Side-chain swaps in a nanobody designed against signal peptidase I

The starting design was a nanobody (VHH) that lay across a helix and the neighbouring strands of signal peptidase I from Acidobacteriota, using its framework as well as its three complementarity-determining regions (CDRs). All structures and binding changes described here were computed predictions rather than measurements.

Target sequence: MEKELPDDDWFEELAYVCGFREIVRVEGDSMLPALKDGDLVLINPDAEPAVGDIVFARHPFKQSVKIIKRIAEILPDDRYILLGDNLDESTDSRSFGAIARKDILGKAEARIKPEKSDEAPSS

Starting nanobody sequence: QVQLVESGGGLVQPGGSLRLSCAASGFTLRDHLASWVRQAPGEGFEWVSSIIDDGRTFDGDSAKGRFTTSRDDAKNTLYLQMSNLQPEDTGVYYCATQKISYTGGSGPSWGQGTQVTVSS

Predicted structure:
């Protein structure tokens, strides 16, 4: 069972305004059902990442590209296997291999869902 | 230059109301998660409320039922409407923002604060 992110709360908001969090918007469906396209995620850049954590990371070969994936495995040489929760819609370590610790920019600590995020967008 | 300027603070009696403003310049406030934070004398910061780009607001315990946060996109200004103020609400009120992005952003920007004093 994949670990879900907590919803935002007073502690995360205070951490955010004090500079201990970054806020990023999720793009795409690679982390379904844990994160939906458009969700906001509070990132802790100082956290020590662990297996099961959702992380904000730099793509190892496309320096300007950032990704949000789950740590599936930590290798003995301090490299990280990242997978999207929605494997069929994810480009991840199955394509680009394990990544170095320096490319993990932070751990996702909490999410803010778009209003009515559990409904399909109305047409 | 990125700038946030709070205003609207002052002295009010218990039960009174104030409307705080935070005028943003140098960036588009709607693209940010924007927050009100306060600090009572001799205390740490307390998160009051936040608003995100789609207009949803999130209230801390101190704000629920009494304070309303809003944003006027045309004026690039954040508001905090406070009602039924009590002496415990005394403090300096700040706005703080950080850009919402797909790639991460810089750290938060803070205004200088505006003093709210609730005293009989």
């Amino acid at each position: 069972m994949e670990k879900e992110l907590p919803d935002d709360d007073w502690f995360e908001e205070l951490a955010y305004v004090c500079g201990f969090r970054e806020i990023v918007r999720v793009e795409g469906d690679s982390m379904l059902p844990a994160l939906k396209d458009g969700d906001l995620v509070l990132i802790n850049p100082d956290a020590e990442p662990a297996v099961g954590d959702i992380v904000f990371a730099r793509h190892p070969f496309k320096q300007s590209v950032k990704i949000i994936k789950r740590i599936a495995e930590i290798l003995p040489d301090d490299r990280y296997i990242l997978l999207g929760d929605n494997l069929d819609e994810s480009t991840d370590s199955r394509s680009f291999g394990a990544i170095a610790r320096k490319d993990i920019l932070g751990k996702a600590e909490a999410r803010i869902k778009p209003e009515k995020s559990d409904e399909a967008p109305s047409s | 230059q990125v700038q946030l300027v709070e205003s609207g603070g002052g002295l009010v009696q218990p039960g009174g109301s104030l409307r705080l403003s935070c005028a943003a310049s140098g960036f588009t406030l709607r693209d940010h998660l924007a927050s009100w934070v306060r600090q009572a004398p001799g205390e740490g910061f307390e998160w009051v409320s936040s608003i995100i780009d789609d207009g949803r607001t999130f209230d801390g315990d101190s704000a629920k039922g009494r304070f309303t946060t809003s944003r006027d996109d045309a004026k690039n200004t954040l508001y905090l409407q406070m009602s039924n103020l009590q002496p415990e609400d005394t403090g300096v009120y700040y706005c703080a923002t950080q850009k919402i992005s797909y790639t991460g952003g810089s750290g938060p920007s803070w205004g200088q604060g505006t003093q709210v004093t609730v005293s009989s």

Residues are numbered sequentially along each chain, not by an antibody scheme. The target helix carrying W10, E13, Y16 and V17 rested against nanobody residues L33, V37, W47, S50, A96, Q98 and W110. CDR3 ran alongside the target strand containing I23 and R25. In CDR2, D53 formed a salt bridge with target R25, while R56 and F58 reached the target segment from I112 to E115. A script chose the swaps, and each mutant was built from and compared with the best design so far, called the reference.

The first mutant combined S35D in CDR1 with D53E in CDR2, and computed binding went down sharply. S35 had only grazed target E13, Y16 and V17, whereas D53 had paired with target R25. The mutant could not be placed reliably on the target. Aspartate may have been repelled by E13, or the longer glutamate may have misaligned the salt bridge, but the effects could not be separated.

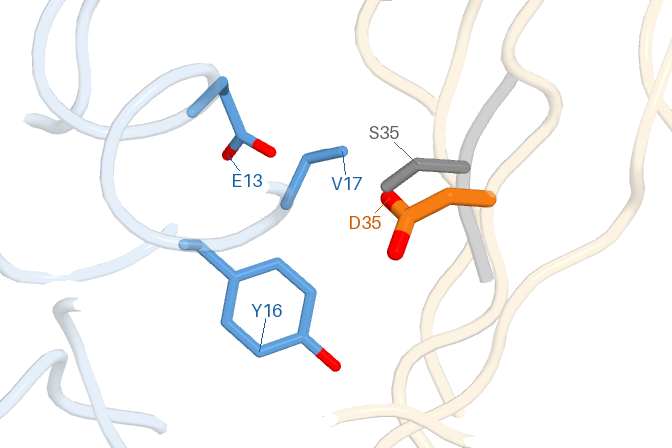
S35D near target E13, Y16 and V17, with the old side chain in gray, the new one in orange and target residues in blue. Each close-up shows one of several predicted models, with close polar atoms joined by dashes; some don't hold up in repeat predictions, and the text doesn't count them.

S101E, in CDR3, sent computed binding far down. The serine had shared a backbone-to-backbone hydrogen bond with target R25, and the mutant yielded no dependable complex. Glutamate has the same backbone groups, so that bond alone did not explain the loss; a longer, charged side chain may have fitted poorly beside the strand.

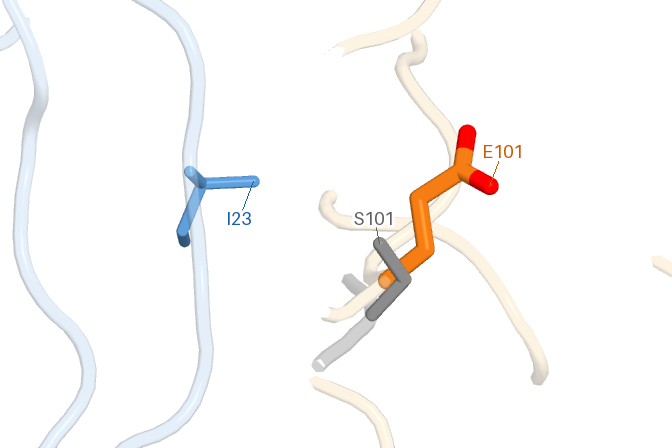
S101E beside target I23.

With S35G in CDR1 and D53H in CDR2, computed binding again went down steeply. The binding geometry became uncertain. Histidine removed the negative charge that had complemented target R25, while glycine removed the small side chain facing the target helix and allowed more backbone flexibility. Either could have been responsible.

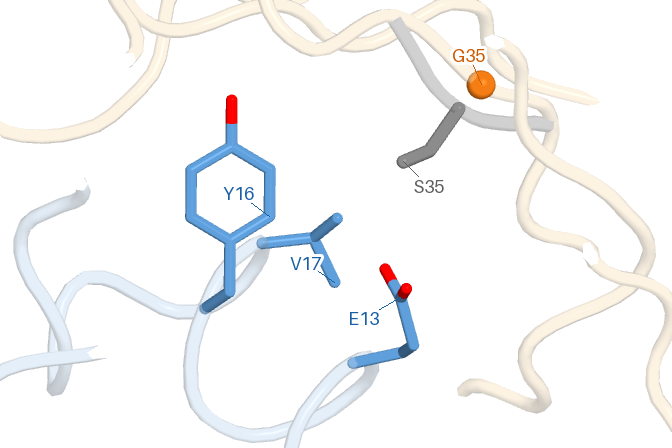
S35G overlaid on the earlier pose, with target E13, Y16 and V17.

Pairing R56K in CDR2 with Y102I in CDR3 brought computed binding down by a wide margin. R56 had hydrogen-bonded to the backbone of target K113 and leaned on P114 and E115, and Y102 had covered target R25, V26 and E27. The new contacts could not be trusted. Lysine kept the charge but lacked arginine's broad hydrogen-bonding head, a possible cost that could not be distinguished from the effect of isoleucine.

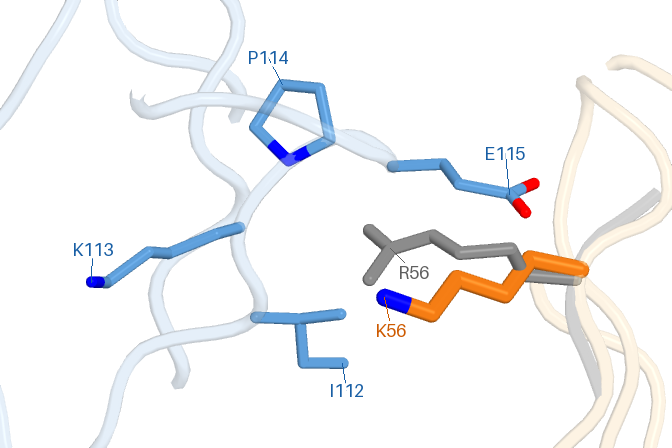
R56K overlaid on the earlier pose, with target I112, K113, P114 and E115.

The next mutant carried D53T in CDR2 and Y102H in CDR3, and its computed binding went far down. Both original residues had contacted target R25, and no reliable arrangement emerged without them. Neutral threonine could not preserve the salt bridge, a plausible cause, although histidine at position 102 may also have contributed.

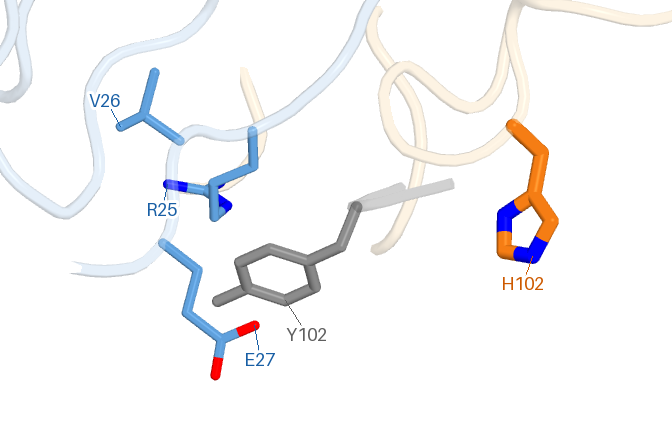
Y102H overlaid on the earlier pose, with target R25, V26 and E27.

S35K alone, in CDR1, drove computed binding down heavily. Serine had sat lightly against target E13, Y16 and V17, and the mutant's placement was unresolved. Although lysine might in principle have paired with E13, the result suggested too little room for a long, charged side chain against the helix.

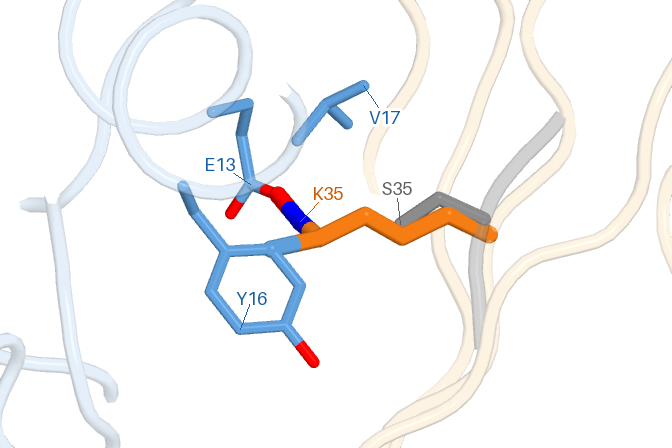
S35K with target E13, Y16 and V17.

After the CDR3 swap P108M, computed binding went down markedly. Proline had rested on target G19, and no contacts could be assigned with confidence to methionine. Because proline restricts the backbone, it may have held the loop in a useful shape that a longer, flexible residue did not maintain.

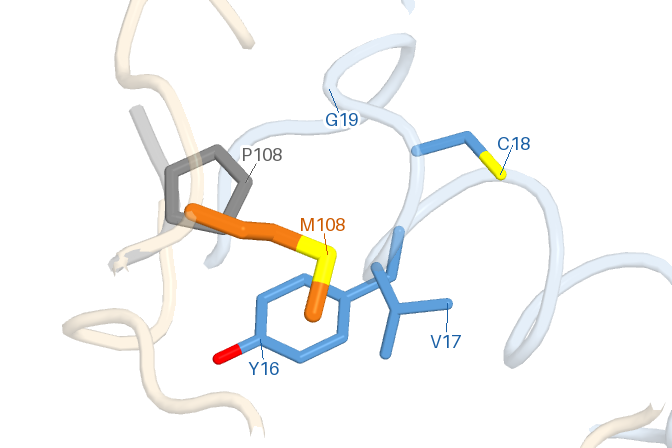
P108M overlaid on the earlier pose, with target Y16, V17, C18 and G19.

D54I in CDR2 and I100L in CDR3 together took computed binding a long way down. D54 had just brushed target P114, while I100 had nestled among target I23, R25 and L40. No convincing complex was obtained. Leucine's different branching may have spoiled that fit, or isoleucine at position 54 may have disturbed CDR2.

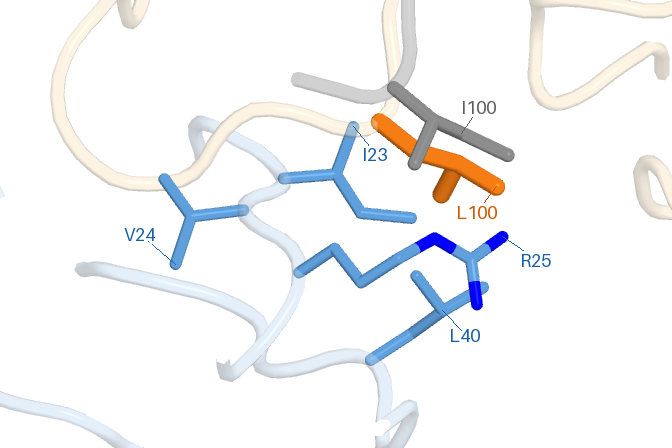
I100L overlaid on the earlier pose, with target I23, V24, R25 and L40.

With Y102Q in CDR3, computed binding went up. Tyrosine had lain over target R25, V26 and E27, yet glutamine only skimmed target I23, so the benefit appeared to come from a rearranged loop. Nanobody S101 moved its backbone pairing from target R25 to I23 and made a different hydrogen bond to the R25 backbone. Nanobody T103 gained contact with target E22, while I100 lost its contact with target R25. Glutamine may have let CDR3 settle better along the strand. This mutant became the reference.

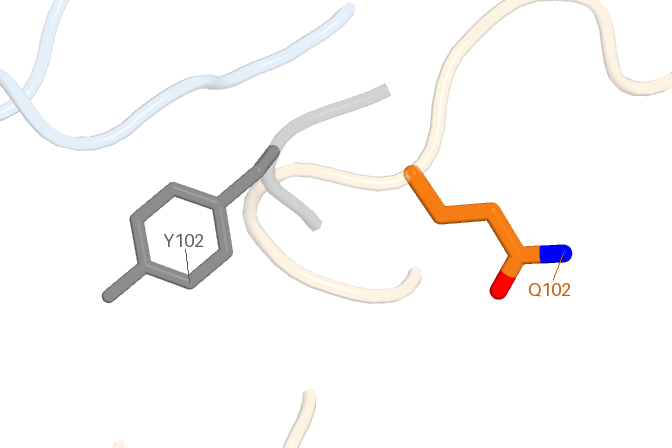
Y102Q with the old binder overlaid on the new pose and no target residue close enough to be drawn.

The CDR2 swap D54S moved computed binding up. Aspartate had no persistent target contact in the reference, whereas serine sat against target P114 and hydrogen-bonded to its backbone. A small hydroxyl can donate a hydrogen bond to a backbone carbonyl, which a charged aspartate cannot. Nanobody R56 also gained contact with target K116, and P108 shifted from target G19 to Y16. D54S was carried forward with Y102Q.

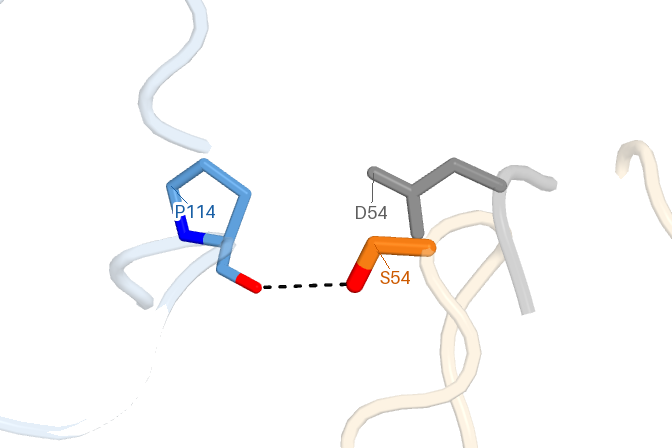
D54S beside target P114.

When S50P was introduced into CDR2, computed binding went down drastically. Serine had hydrogen-bonded to target E13, and the mutant had no well-defined position on the target. Proline lacks the hydroxyl and may also have distorted the nanobody strand that supported this contact.

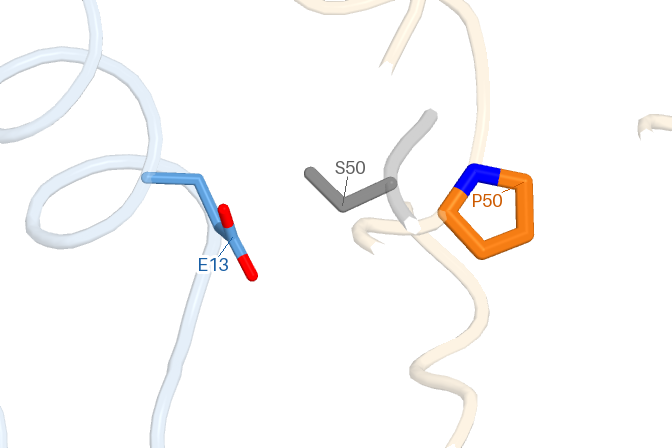
S50P overlaid on the earlier pose, with target E13.

For F58W, also in CDR2, computed binding went down. Tryptophan kept phenylalanine's contact with target I112, pressed against target E13 and added hydrogen bonds to target D8 and E13. However, nanobody I52 lost its contact with I112. The larger ring may have disrupted hydrophobic packing that was worth more than the added polar contacts.

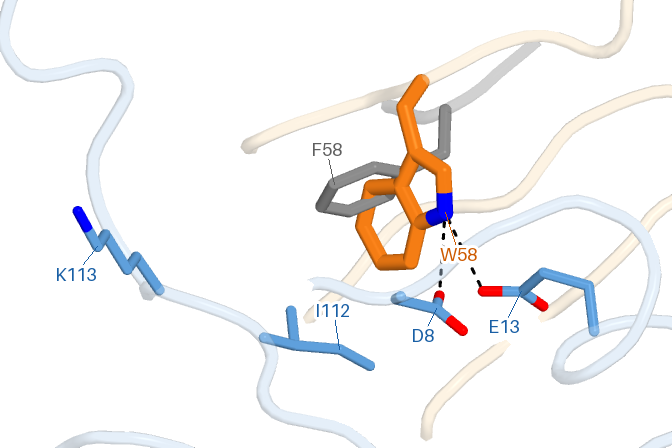
F58W with target D8, E13, I112 and K113.

Combining S54Y in CDR2 with S101I in CDR3 pushed computed binding far down. S54 had bonded to the backbone of target P114, and S101 to the backbone of target I23 and R25. The mutant's pose was unreliable. Both swaps put bulk where a small polar residue had approached the target main chain, so crowding at either site was plausible.

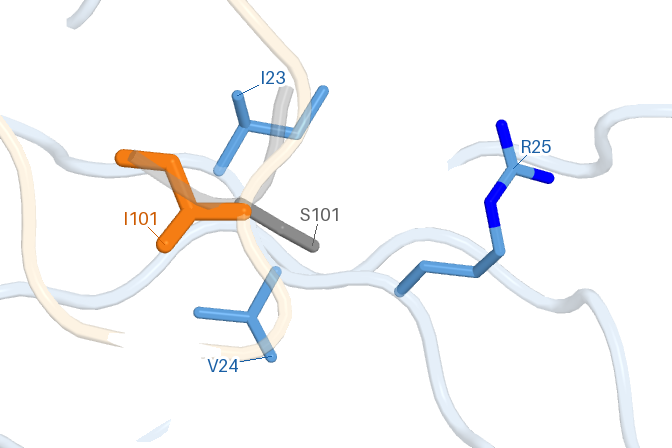
S101I with target I23, V24 and R25.

S54R on its own sent computed binding steeply down. Arginine found no lasting partner to replace serine's bond to target P114. Nanobody I52, R56 and I100 also lost contact with target I112, K116 and L40, respectively, although P108 regained target G19. Together with the earlier aspartate, this suggested that the site suited a small, neutral hydrogen-bond donor better than a charged residue.

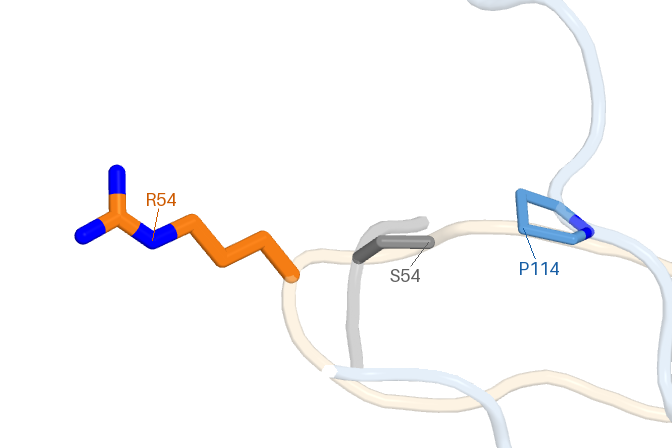
S54R beside target P114.

The adjacent CDR3 swaps T103N and G104S brought computed binding up. T103 had rested against target E22 and F56, and the G104 backbone had bonded to E22; N103 and S104 made only glancing contact with target K66 and E22, respectively. Elsewhere, nanobody S35 gained packing and a hydrogen bond with target Y16, and W47 reached target L14. The Q98 backbone bond and P108 contact with target Y16 disappeared, as did the bond from S101 to target R25. Better seating on the helix may have outweighed these losses, but neither swap could be credited alone. Both joined the reference.

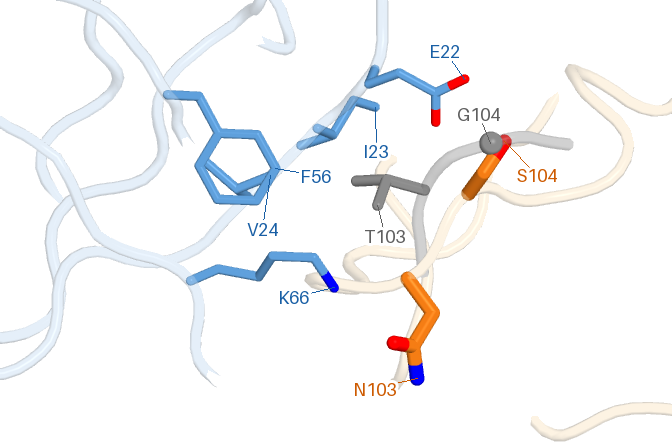
T103N and G104S with target E22, I23, V24, F56 and K66.

With S35M in CDR1, computed binding went down severely. In the reference, serine now hydrogen-bonded to target E13 and Y16 and lay against Y16. The mutant could not be positioned with confidence. Methionine lacked the hydroxyl for those bonds and, like lysine, was probably too long for the space.

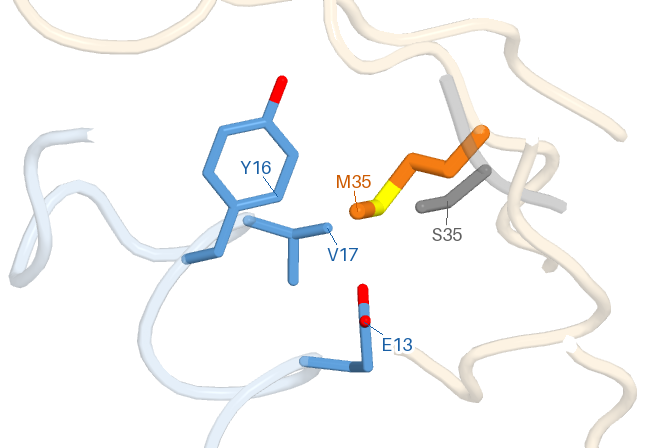
S35M with target E13, Y16 and V17.

L33F in CDR1, together with S101I in CDR3, took computed binding far down. L33 had fitted against target Y16 and I23 and made a backbone hydrogen bond to Y16, while S101 had paired with the I23 backbone. No trustworthy complex resulted. S101I had now appeared in two poor mutants but never alone, so crowding by the phenylalanine ring remained another explanation.

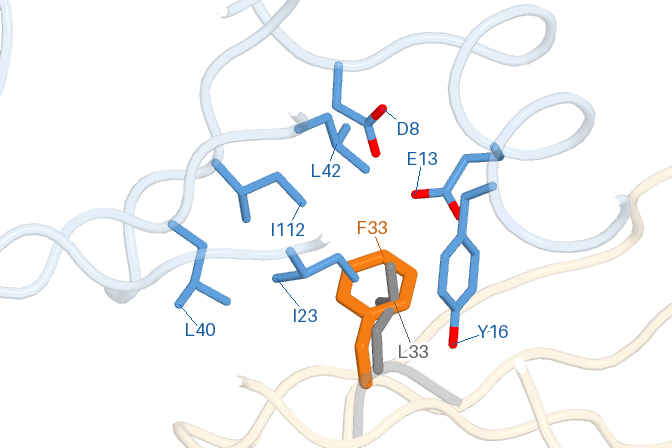
L33F with surrounding target residues, including E13, Y16, I23 and L40.

The CDR3 swap G105K left computed binding essentially unchanged. Glycine had lightly touched target E22, and lysine made similarly faint contact with target E22 and F56. This position seemed to have room for a long side chain, but no salt bridge to E22 appeared. The swap was not kept.

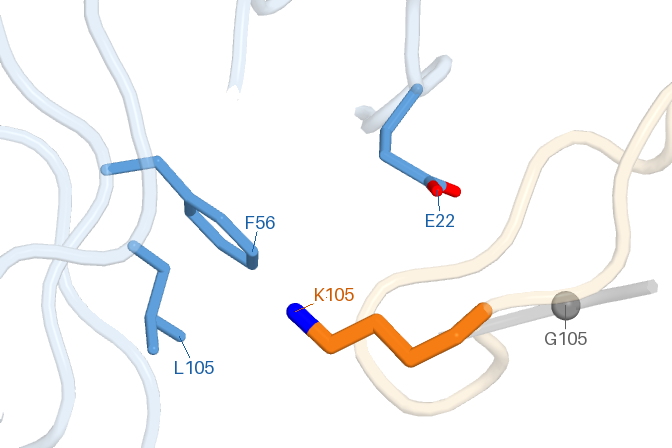
G105K with target E22, F56 and L105.

The best design overall carried D54S, Y102Q, T103N and G104S. Its computed binding was far above that of the starting nanobody, and its interface was predicted with confidence.

Final nanobody sequence: QVQLVESGGGLVQPGGSLRLSCAASGFTLRDHLASWVRQAPGEGFEWVSSIIDSGRTFDGDSAKGRFTTSRDDAKNTLYLQMSNLQPEDTGVYYCATQKISQNSGSGPSWGQGTQVTVSS

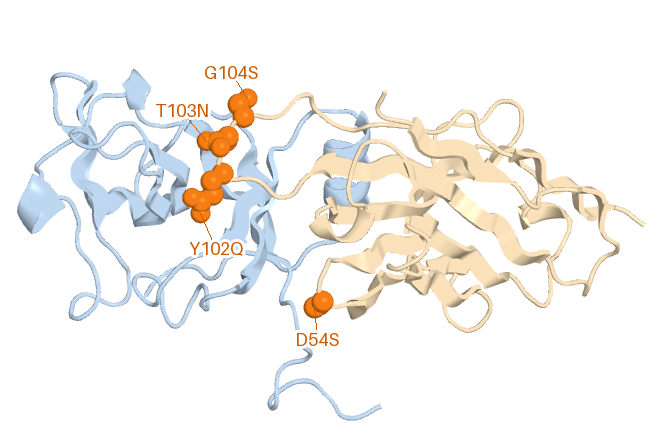
The whole final complex, with the target in pale blue, the nanobody in pale orange and side chains that differ from the start as orange spheres.

Taken together, the predictions favored a binder that covered the target helix with hydrophobic side chains and small hydroxyls. Nanobody L33 lay against target Y16; V37, A96, P108 and W110 surrounded target V17; and W47 covered target W10, E13 and L14. Serines at nanobody positions 35 and 50 bonded to target E13, with S35 also engaging Y16. Several of these residues, including all the framework ones, were never varied, so their roles rested on modelled contacts alone.

Along the target strands, the favored design placed Q98 and I100 against target I23 and paired the S101 backbone with that same residue. Glutamine was preferred to tyrosine at position 102, and in the final complex it bonded to the target R25 backbone and contacted target F56. In CDR2, I52 and F58 supplied hydrophobic contact with target I112, while S54 and R56 bonded to the backbone of target P114 and K113, respectively. Acidic D53 complemented target R25, although it was only ever replaced alongside another swap.

The predictions disfavored long side chains at nanobody position 35, proline at 50, arginine at 54, tryptophan at 58, glutamate at 101 and methionine at 108. Where the binder closely approached the target's helix or backbone, they generally favored small, neutral, polar residues over added bulk or charge.